User: The target is a bacterial DUF3791 domain-containing protein.

Target sequence: MNLDITNENLYLLLPGKVSRVAQIYAHEHHVTLIEALRCFYHSDTYKRLADESTKLWHYGPVALYQELVDELKQRGSE

Starting nanobody sequence: EVQLLESGGGEVQPGGSLRLSCAASGFTFSSYYMSWYRQAPGKQREWVSTILLKGTTFYAESVKGRFTISRDNAKNTLYLQMSSLRAEDTAVYYCAAIRNLSPGYDDFAPEYIDYWGQGTLVTVKP

Predicted structure:
């Protein structure tokens, strides 16, 4: 499904995507939803999602979840 | 050598149930997302269900409420419990393993699958 997303209307998509990613993260990592939301909002993945030019808004919540996991893995050198 | 071996297919009456199994070997099963896909004759292979590493599940709208995906990491086995089966569920069902979920618009696009099974046929009688 294609939407005509611009810098002016991207904000309409963000709450839904953030909520879904945080729910997946909370379940998969055994943390609270609040902890998951804090984690995602502070991530570079979220910053890229909120920037229309990155085109991450095309990603579904599962793909965004994978981006977050990959970022945390790389950052932590876990 | 990686192997995904499906079993449990067969013929069933409408409204019936089947349980598919997929035995995995040759890779670290617990580190892979696992999925079921199906392909009816003359149609494209379509996504059915995916289960993440710790049990989060996703289902195609056409099977929600009727199918249940599960995994047993200790036995390296993926399952699909199918109930309330209908003629449109007739297809070859494929087990699939994914190291990384697909980037982009189509969360469960089949081109991102790392390993495929050979498939098991499910036939729901008319």
């Amino acid at each position: 499904m294609n939407l005509d997303i611009t810098n002016e209307n991207l904000y309409l998509l963000l709450p839904g995507k953030v909520s879904r990613v945080a729910q997946i993260y909370a379940h998969e990592h055994h943390v609270t939803l609040i902890e998951a939301l804090r984690c995602f909002y502070h991530s570079d993945t979220y910053k890229r999602l909120a920037d229309e030019s990155t085109k991450l808004w095309h990603y579904g919540p599962v793909a965004l979840y994978q981006e977050l996991v990959d970022e945390l893995k790389q950052r932590g050198s876990e | 050598e990686v192997q995904l071996l499906e079993s449990g297919g067969g013929e069933v009456q409408p409204g019936g149930s089947l349980r598919l199994s997929c035995a995995a070997s040759g890779f670290t099963f617990s580190s892979y997302y696992m999925s079921w896909y199906r392909q009816a004759p003359g149609k494209q292979r379509e996504w059915v269900s995916t289960i993440l590493l710790k049990g989060t599940t996703f289902y195609a709208e056409s099977v929600k409420g009727r199918f249940t995906i599960s995994r047993d990491n200790a036995k390296n086995t993926l399952y699909l419990q199918m109930s309330s089966l209908r003629a449109e569920d007739t297809a070859v069902y494929y087990c699939a393993a994914i190291r990384n979920l697909s980037p982009g618009y189509d969360d469960f696009a089949p081109e991102y699958i790392d390993y495929w099974g050979q498939g098991t046929l499910v036939t729901v009688k008319p």

Advisor: All the structures and binding effects discussed here are computed predictions, not experimental measurements.

User: The first round is Leu52→Asn in the binder, numbering each chain sequentially. What happens?

Advisor: Leu52, in the CDR2 loop, rests against the target's Glu28 and Tyr65. With asparagine the design is predicted to bind worse, so the starting sequence remains the running best. The variant has no reliable modelled pose, but a polar amide is probably a poor substitute for leucine's hydrophobic surface beside an aromatic ring.

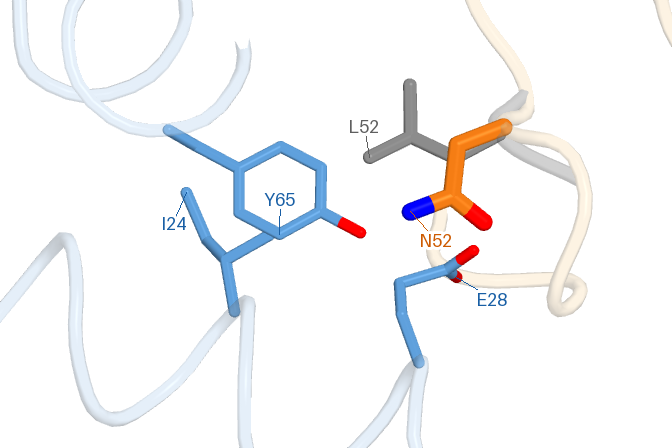
Leu52→Asn laid onto the earlier pose, with the old side chain gray, the new one orange, and target Ile24, Glu28 and Tyr65 blue. Throughout, dashed lines are the polar contacts of just the one model drawn; the description keeps to bonds found in a majority of the models.

User: What about Pro103→Lys?

Advisor: Pro103, in CDR3, lies against the target's Tyr59. The lysine variant is predicted to bind better and becomes the running best. Lys103 runs along target Gln66 and Glu67 and forms a salt bridge with Asp70. Bringing a positive charge to this acidic patch seems to outweigh the loss of a hydrogen bond between binder Tyr33 and target Gln66.

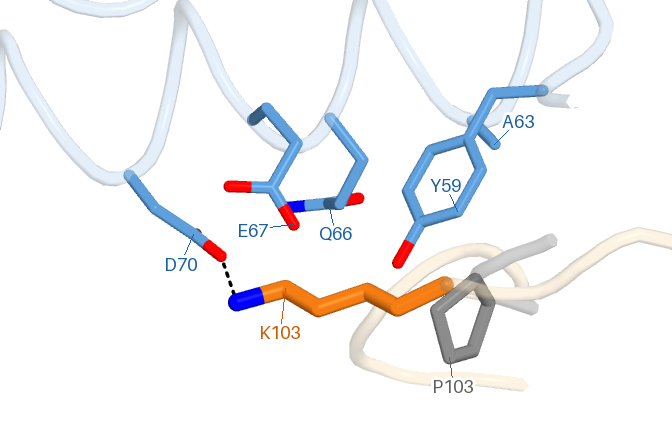
Pro103→Lys with target Tyr59, Gln66, Glu67 and Asp70.

User: How does Lys54→Tyr fare?

Advisor: Lys54, in CDR2, touches the target's Glu28 and hydrogen-bonds to it through the backbone. Predicted binding is worse with tyrosine, and the change is dropped. Tyr54 keeps both interactions, so the contacts do not explain the difference, though a bulky ring may suit this stretch of loop poorly.

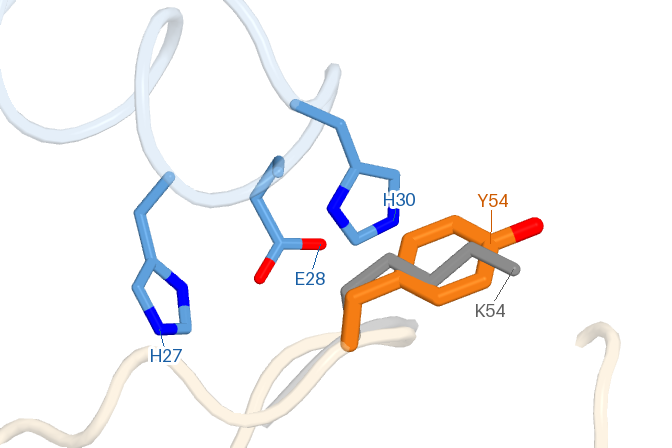
Lys54→Tyr beside target His27, Glu28 and His30.

User: What does Tyr33→Gln do?

Advisor: In the running best, Tyr33 of CDR1 only grazes the target's Tyr65 and Gln66. The variant is predicted to bind far worse, so tyrosine stays. No dependable pose emerges for it. Such light contact hardly accounts for so large an effect, which suggests that the ring may also support the binder's neighbouring loops.

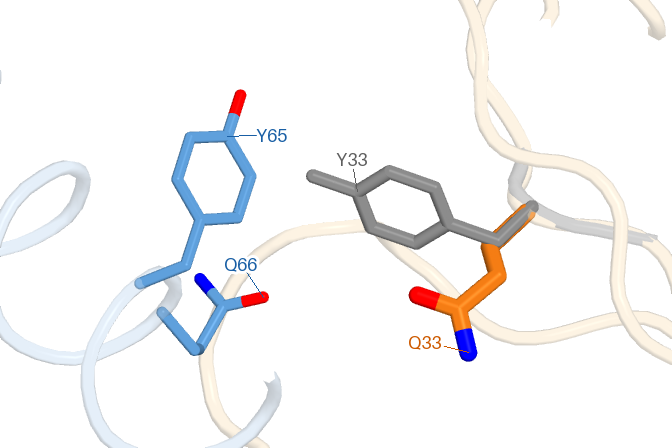
Tyr33→Gln laid onto the earlier pose, with target Tyr65 and Gln66.

User: And Phe108→Leu?

Advisor: Phe108, in CDR3, sits against the target's Val62. Leucine gives a design predicted to bind far worse, and it is set aside. The variant cannot be placed on the target with confidence. Both side chains are hydrophobic, so the size and flat shape of the ring probably matter, whether for covering Val62 or for bracing CDR3.

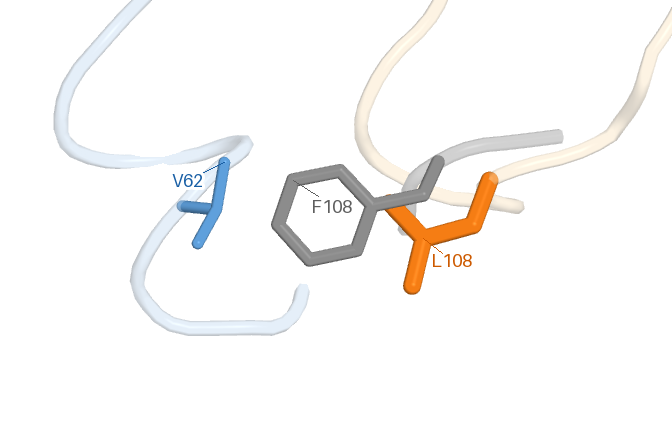
Phe108→Leu laid onto the earlier pose, with target Val62.

User: What comes of Leu101→Phe?

Advisor: Leu101, in CDR3, contacts the target's Val62 and Gln66, with a backbone hydrogen bond to the latter. The variant is predicted to bind about as well, and the running best keeps leucine. Phe101 retains only the Val62 contact, while binder Lys103 loses its hold on target Gln66 and Asp70. In exchange, binder Tyr33 hydrogen-bonds to Gln66, and binder Gly104 and Asp107 engage target Gly60. The gains and losses appear to cancel.

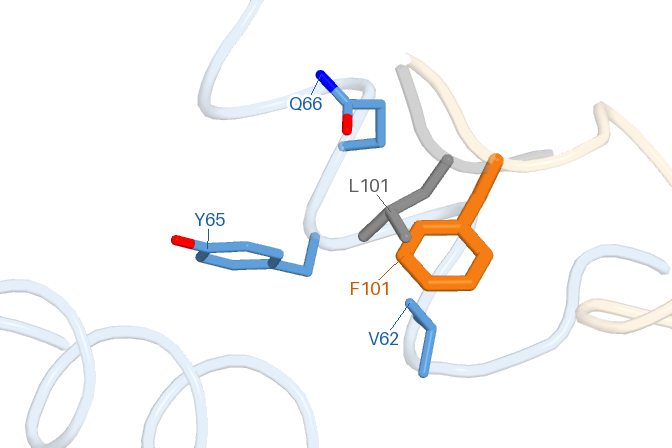
Leu101→Phe with target Val62, Tyr65 and Gln66.

User: The next round is Gly55→Ala. How does it go?

Advisor: Gly55, in CDR2, makes only glancing contact with the target's His27 and Glu28. With one added methyl group, the design is predicted to bind far worse, so glycine is kept. The pose is too uncertain to read contacts from. Glycine allows backbone angles that other residues find costly, and the loop may need those to turn beside Glu28.

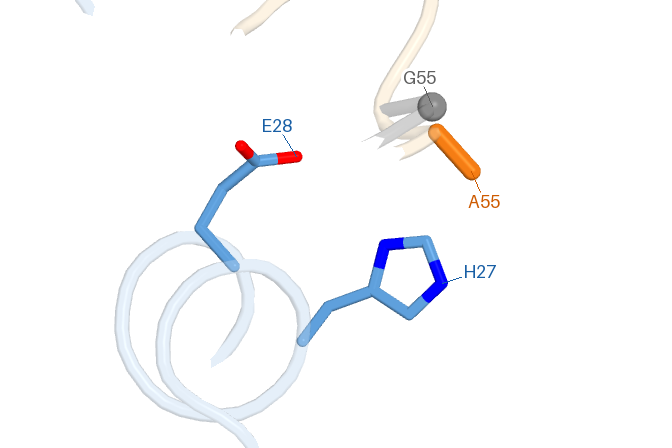
Gly55→Ala near target His27 and Glu28.

User: What about its neighbour, with Thr56→Ile?

Advisor: Thr56 hydrogen-bonds to the target's His27 and Glu28, and also meets Glu28 through packing and a backbone hydrogen bond. The isoleucine variant is predicted to bind worse and is not carried forward. Ile56 keeps the backbone bond and touches target Ile24, His27 and Glu28, but it has no hydroxyl. The wider packing apparently cannot repay the lost side-chain hydrogen bonds.

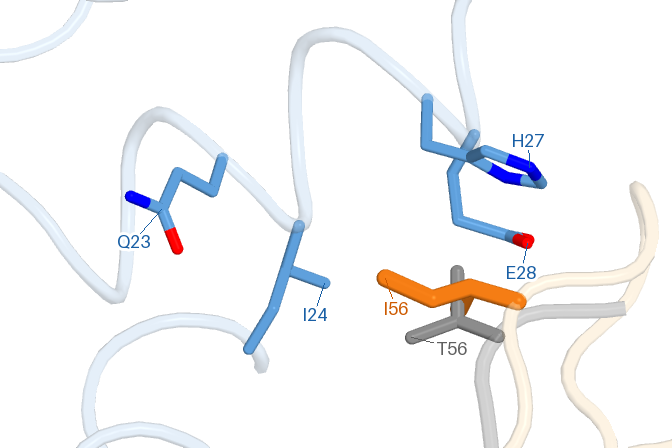
Thr56→Ile with target Gln23, Ile24, His27 and Glu28.

User: How does Tyr105→His turn out?

Advisor: Tyr105, in CDR3, leans on the target's His58 and Tyr59. Predicted binding is essentially unchanged, and tyrosine remains. The smaller His105 just brushes His58, which suggests that the tyrosine's packing contributes little in this design.

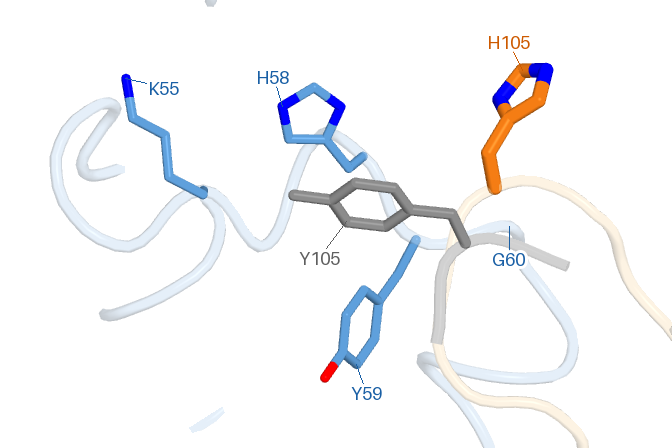
Tyr105→His near target Lys55, His58, Tyr59 and Gly60.

User: What happens with Lys54→Ala?

Advisor: Lys54 still lies against the target's Glu28 and bonds to it through the backbone. With alanine the design is predicted to bind better, making it the running best, with Lys103 retained. Ala54 makes the same contacts, so they offer no explanation. Since alanine is favored over lysine, and lysine over tyrosine, a plausible reading is that the backbone does the work here and a small side chain interferes least.

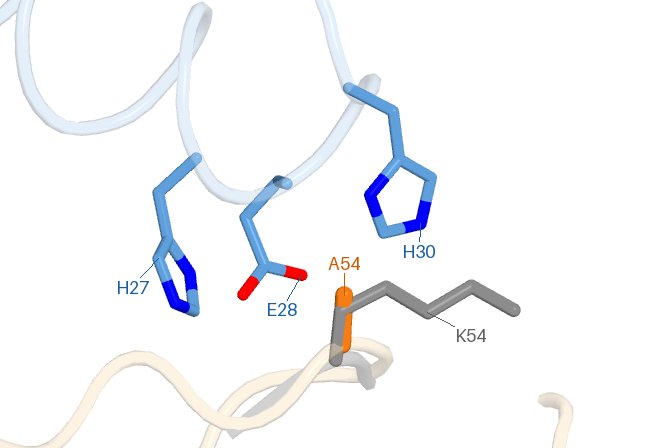
Lys54→Ala beside target His27, Glu28 and His30.

User: And Lys103→Pro, which restores the starting residue?

Advisor: Lys103 now touches the target's Tyr59, Gln66 and Glu67, with salt bridges to Glu67 and Asp70. The reverted design is predicted to bind worse, so lysine stays. Pro103 reaches only Tyr59, and binder Leu101 loses contact with target Tyr65. This agrees with the earlier comparison and again points to the value of a long, positive side chain near the acidic patch.

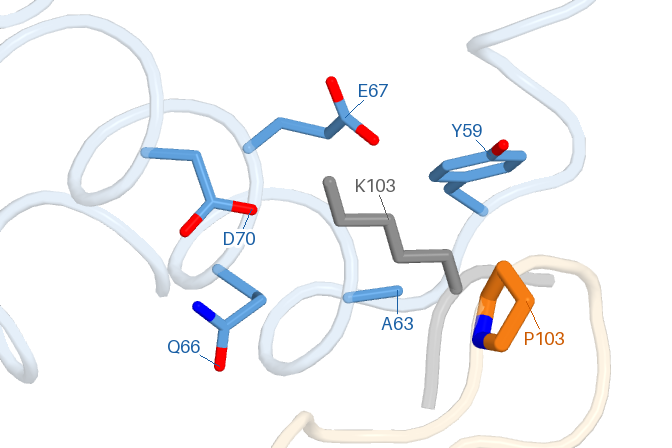
Lys103→Pro with target Tyr59, Gln66, Glu67 and Asp70.

User: What is the effect of Leu52→Tyr?

Advisor: At this stage Leu52 rests on the target's Glu28. Predicted binding is far worse with tyrosine, and the change is discarded. There is no trustworthy pose to inspect, but the ring may be too large for the space. Together with the asparagine result, this suggests a preference for a medium-sized hydrophobic side chain.

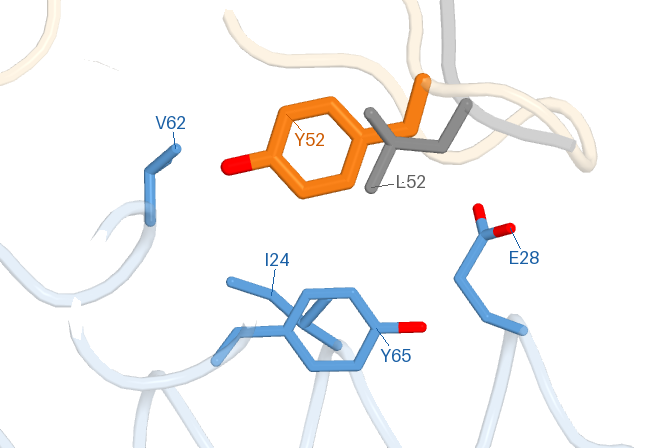
Leu52→Tyr with target Ile24, Glu28, Val62 and Tyr65.

User: How about Leu101→Val?

Advisor: Leu101 contacts the target's Val62, Tyr65 and Gln66, and its backbone hydrogen-bonds to Gln66. The valine variant is predicted to bind better, so Val101 joins Ala54 and Lys103 in the running best. It keeps the backbone bond and settles against target Val62 and Ala63. Binder Tyr33 gains packing against Val62 and Gln66, and binder Arg99 gains a backbone hydrogen bond to Gln66.

There is a cost, as Lys103 gives up its packing against target Gln66 and Glu67 and its salt bridge to Asp70. The shorter valine may let the surrounding binder residues fit closely enough to compensate.

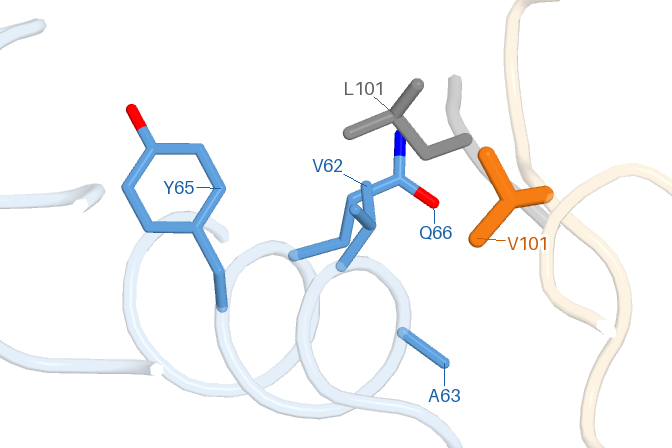
Leu101→Val with target Val62, Ala63, Tyr65 and Gln66.

User: What does Leu53→Phe do?

Advisor: Leu53, in CDR2, engages the target through a backbone hydrogen bond to Glu28. With phenylalanine the design is predicted to bind far worse, and leucine is retained. Phe53 keeps that bond, although binder Arg99 loses its own to target Gln66. The local contacts do not explain so large a drop; perhaps the ring disturbs how the loops fit together.

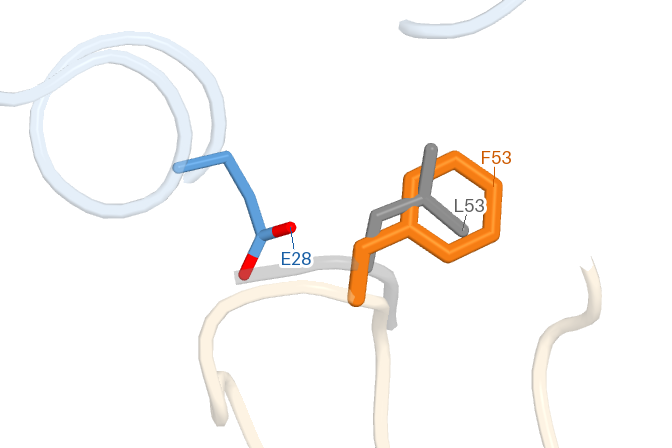
Leu53→Phe beside target Glu28.

User: Where does Lys103→Val lead?

Advisor: In the running best, Lys103 lies along the target's Tyr59 and forms a salt bridge with Glu67. The variant is predicted to bind far worse and is not kept. Val103 still touches Tyr59 but cannot pair with a charge, and binder Tyr33, Arg99 and Val101 all lose interactions with target Gln66. Lysine therefore seems to supply a charge pair and also to help hold its neighbours against the target's helix.

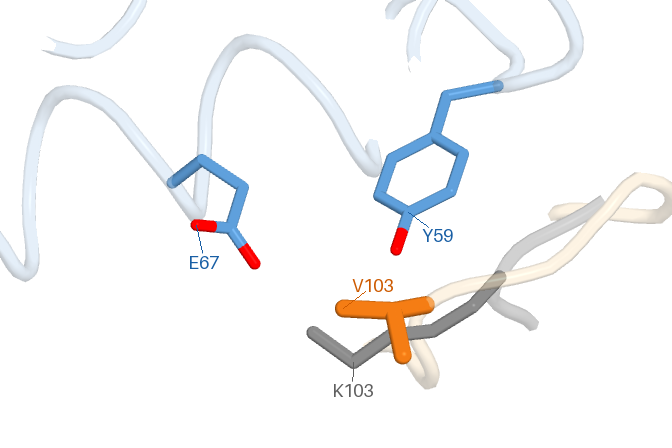
Lys103→Val with target Tyr59 and Glu67.

User: And Thr56→Pro?

Advisor: Thr56 still hydrogen-bonds to the target's His27 and Glu28 with its side chain, and to Glu28 with its backbone. Proline yields a design predicted to bind far worse, leaving the running best as it is. Pro56 touches both residues but bonds to neither, and binder Gly55 also loses its backbone bond to Glu28. Proline lacks both a hydroxyl and a backbone NH, which probably explains why it costs more than isoleucine does.

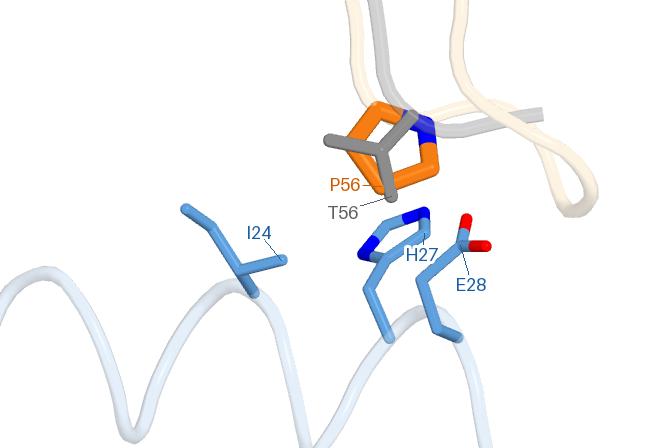
Thr56→Pro near target Ile24, His27 and Glu28.

User: What about Thr56→Arg?

Advisor: The starting point is the same threonine, bonded to the target's His27 and Glu28. Predicted binding is worse with arginine, so threonine stays. Arg56 contacts both residues and keeps the backbone bond, but the side-chain hydrogen bonds disappear, as does the bond from binder Arg99 to target Gln66. No salt bridge forms with Glu28, so a well-placed hydroxyl seems more useful here than an opposite charge.

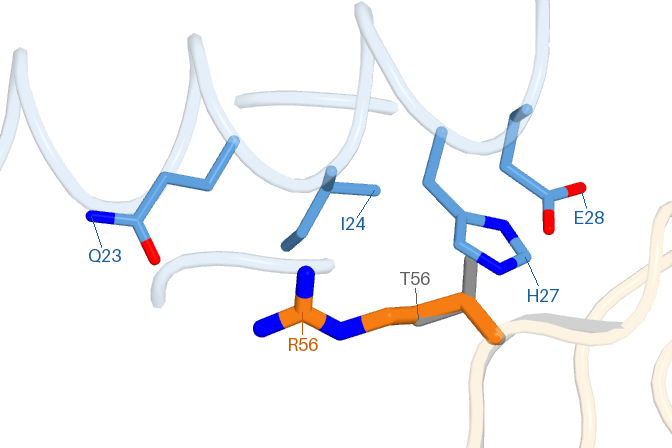
Thr56→Arg with target Gln23, Ile24, His27 and Glu28.

User: How does Val101→Pro fare?

Advisor: Val101 sits against the target's Val62 and Ala63 and makes a backbone hydrogen bond to Gln66. The proline variant is predicted to bind worse and is dropped. Pro101 touches Val62 and Gln66 without that bond, and binder Tyr33 and Arg99 lose their Gln66 interactions too. The missing backbone NH is a likely cause. Phenylalanine also loses the bond at this position, but it gains contacts elsewhere that may compensate.

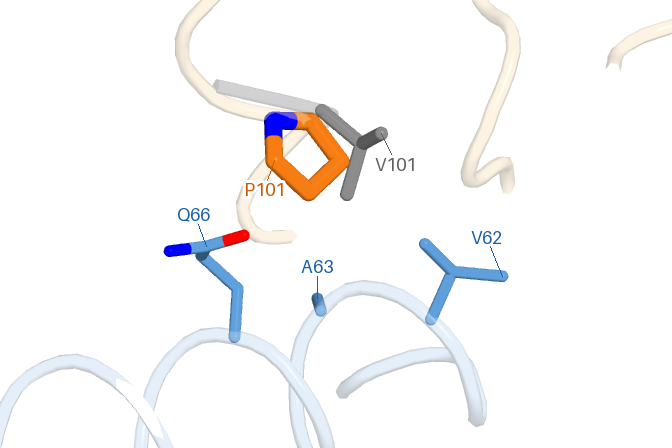
Val101→Pro with target Val62, Ala63 and Gln66.

User: Which design is best overall?

Advisor: It is the one carrying Lys54→Ala, Leu101→Val and Pro103→Lys. It is predicted to bind far better than the starting nanobody, with moderate confidence in the modelled interface.

Final sequence: EVQLLESGGGEVQPGGSLRLSCAASGFTFSSYYMSWYRQAPGKQREWVSTILLAGTTFYAESVKGRFTISRDNAKNTLYLQMSSLRAEDTAVYYCAAIRNVSKGYDDFAPEYIDYWGQGTLVTVKP

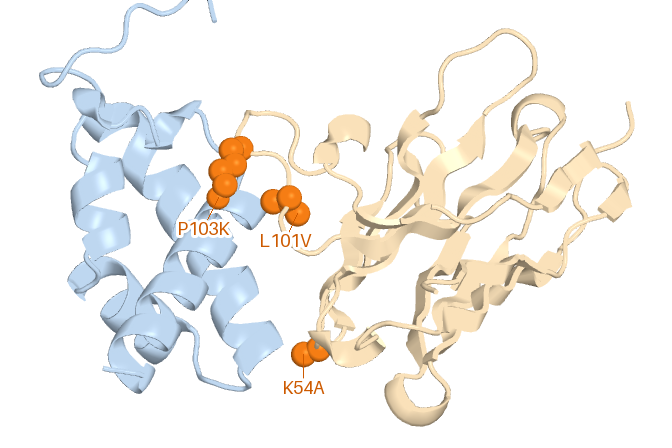
The whole final complex, with the target pale blue, the binder pale orange and the side chains that differ from the start as orange spheres.

User: What does this target want from a binder?

Advisor: The predictions favor a binder that holds two areas. At the target's His27 and Glu28, CDR2 offers backbone hydrogen bonds to Glu28 from positions 53 to 56, while the hydroxyl of Thr56 bonds to both residues. The preferred side chains are leucine at 52 and 53, something small at 54, glycine at 55 and threonine at 56.

Around the target's Val62, the predictions favor hydrophobic cover from binder Tyr33, Phe58, Phe108 and a compact Val101, although Phe58 is never varied. Polar contacts surround this patch: the backbones of binder Arg99 and Val101 bond to target Gln66, and a long, positive Lys103 pairs with target Glu67. Binder Gly104, Tyr105 and Asp107 add hydrogen bonds along the target's stretch from His58 to Ala63, with histidine tolerated at 105.

The changes to avoid, by these predictions, are aromatic bulk at 52 to 54, a polar amide at 52, even a methyl group at 55, and loss of the rings at 33 and 108, the hydroxyl at 56 or the lysine at 103. Proline is also disfavored at 56 and 101, where the binder's backbone hydrogen-bonds to the target.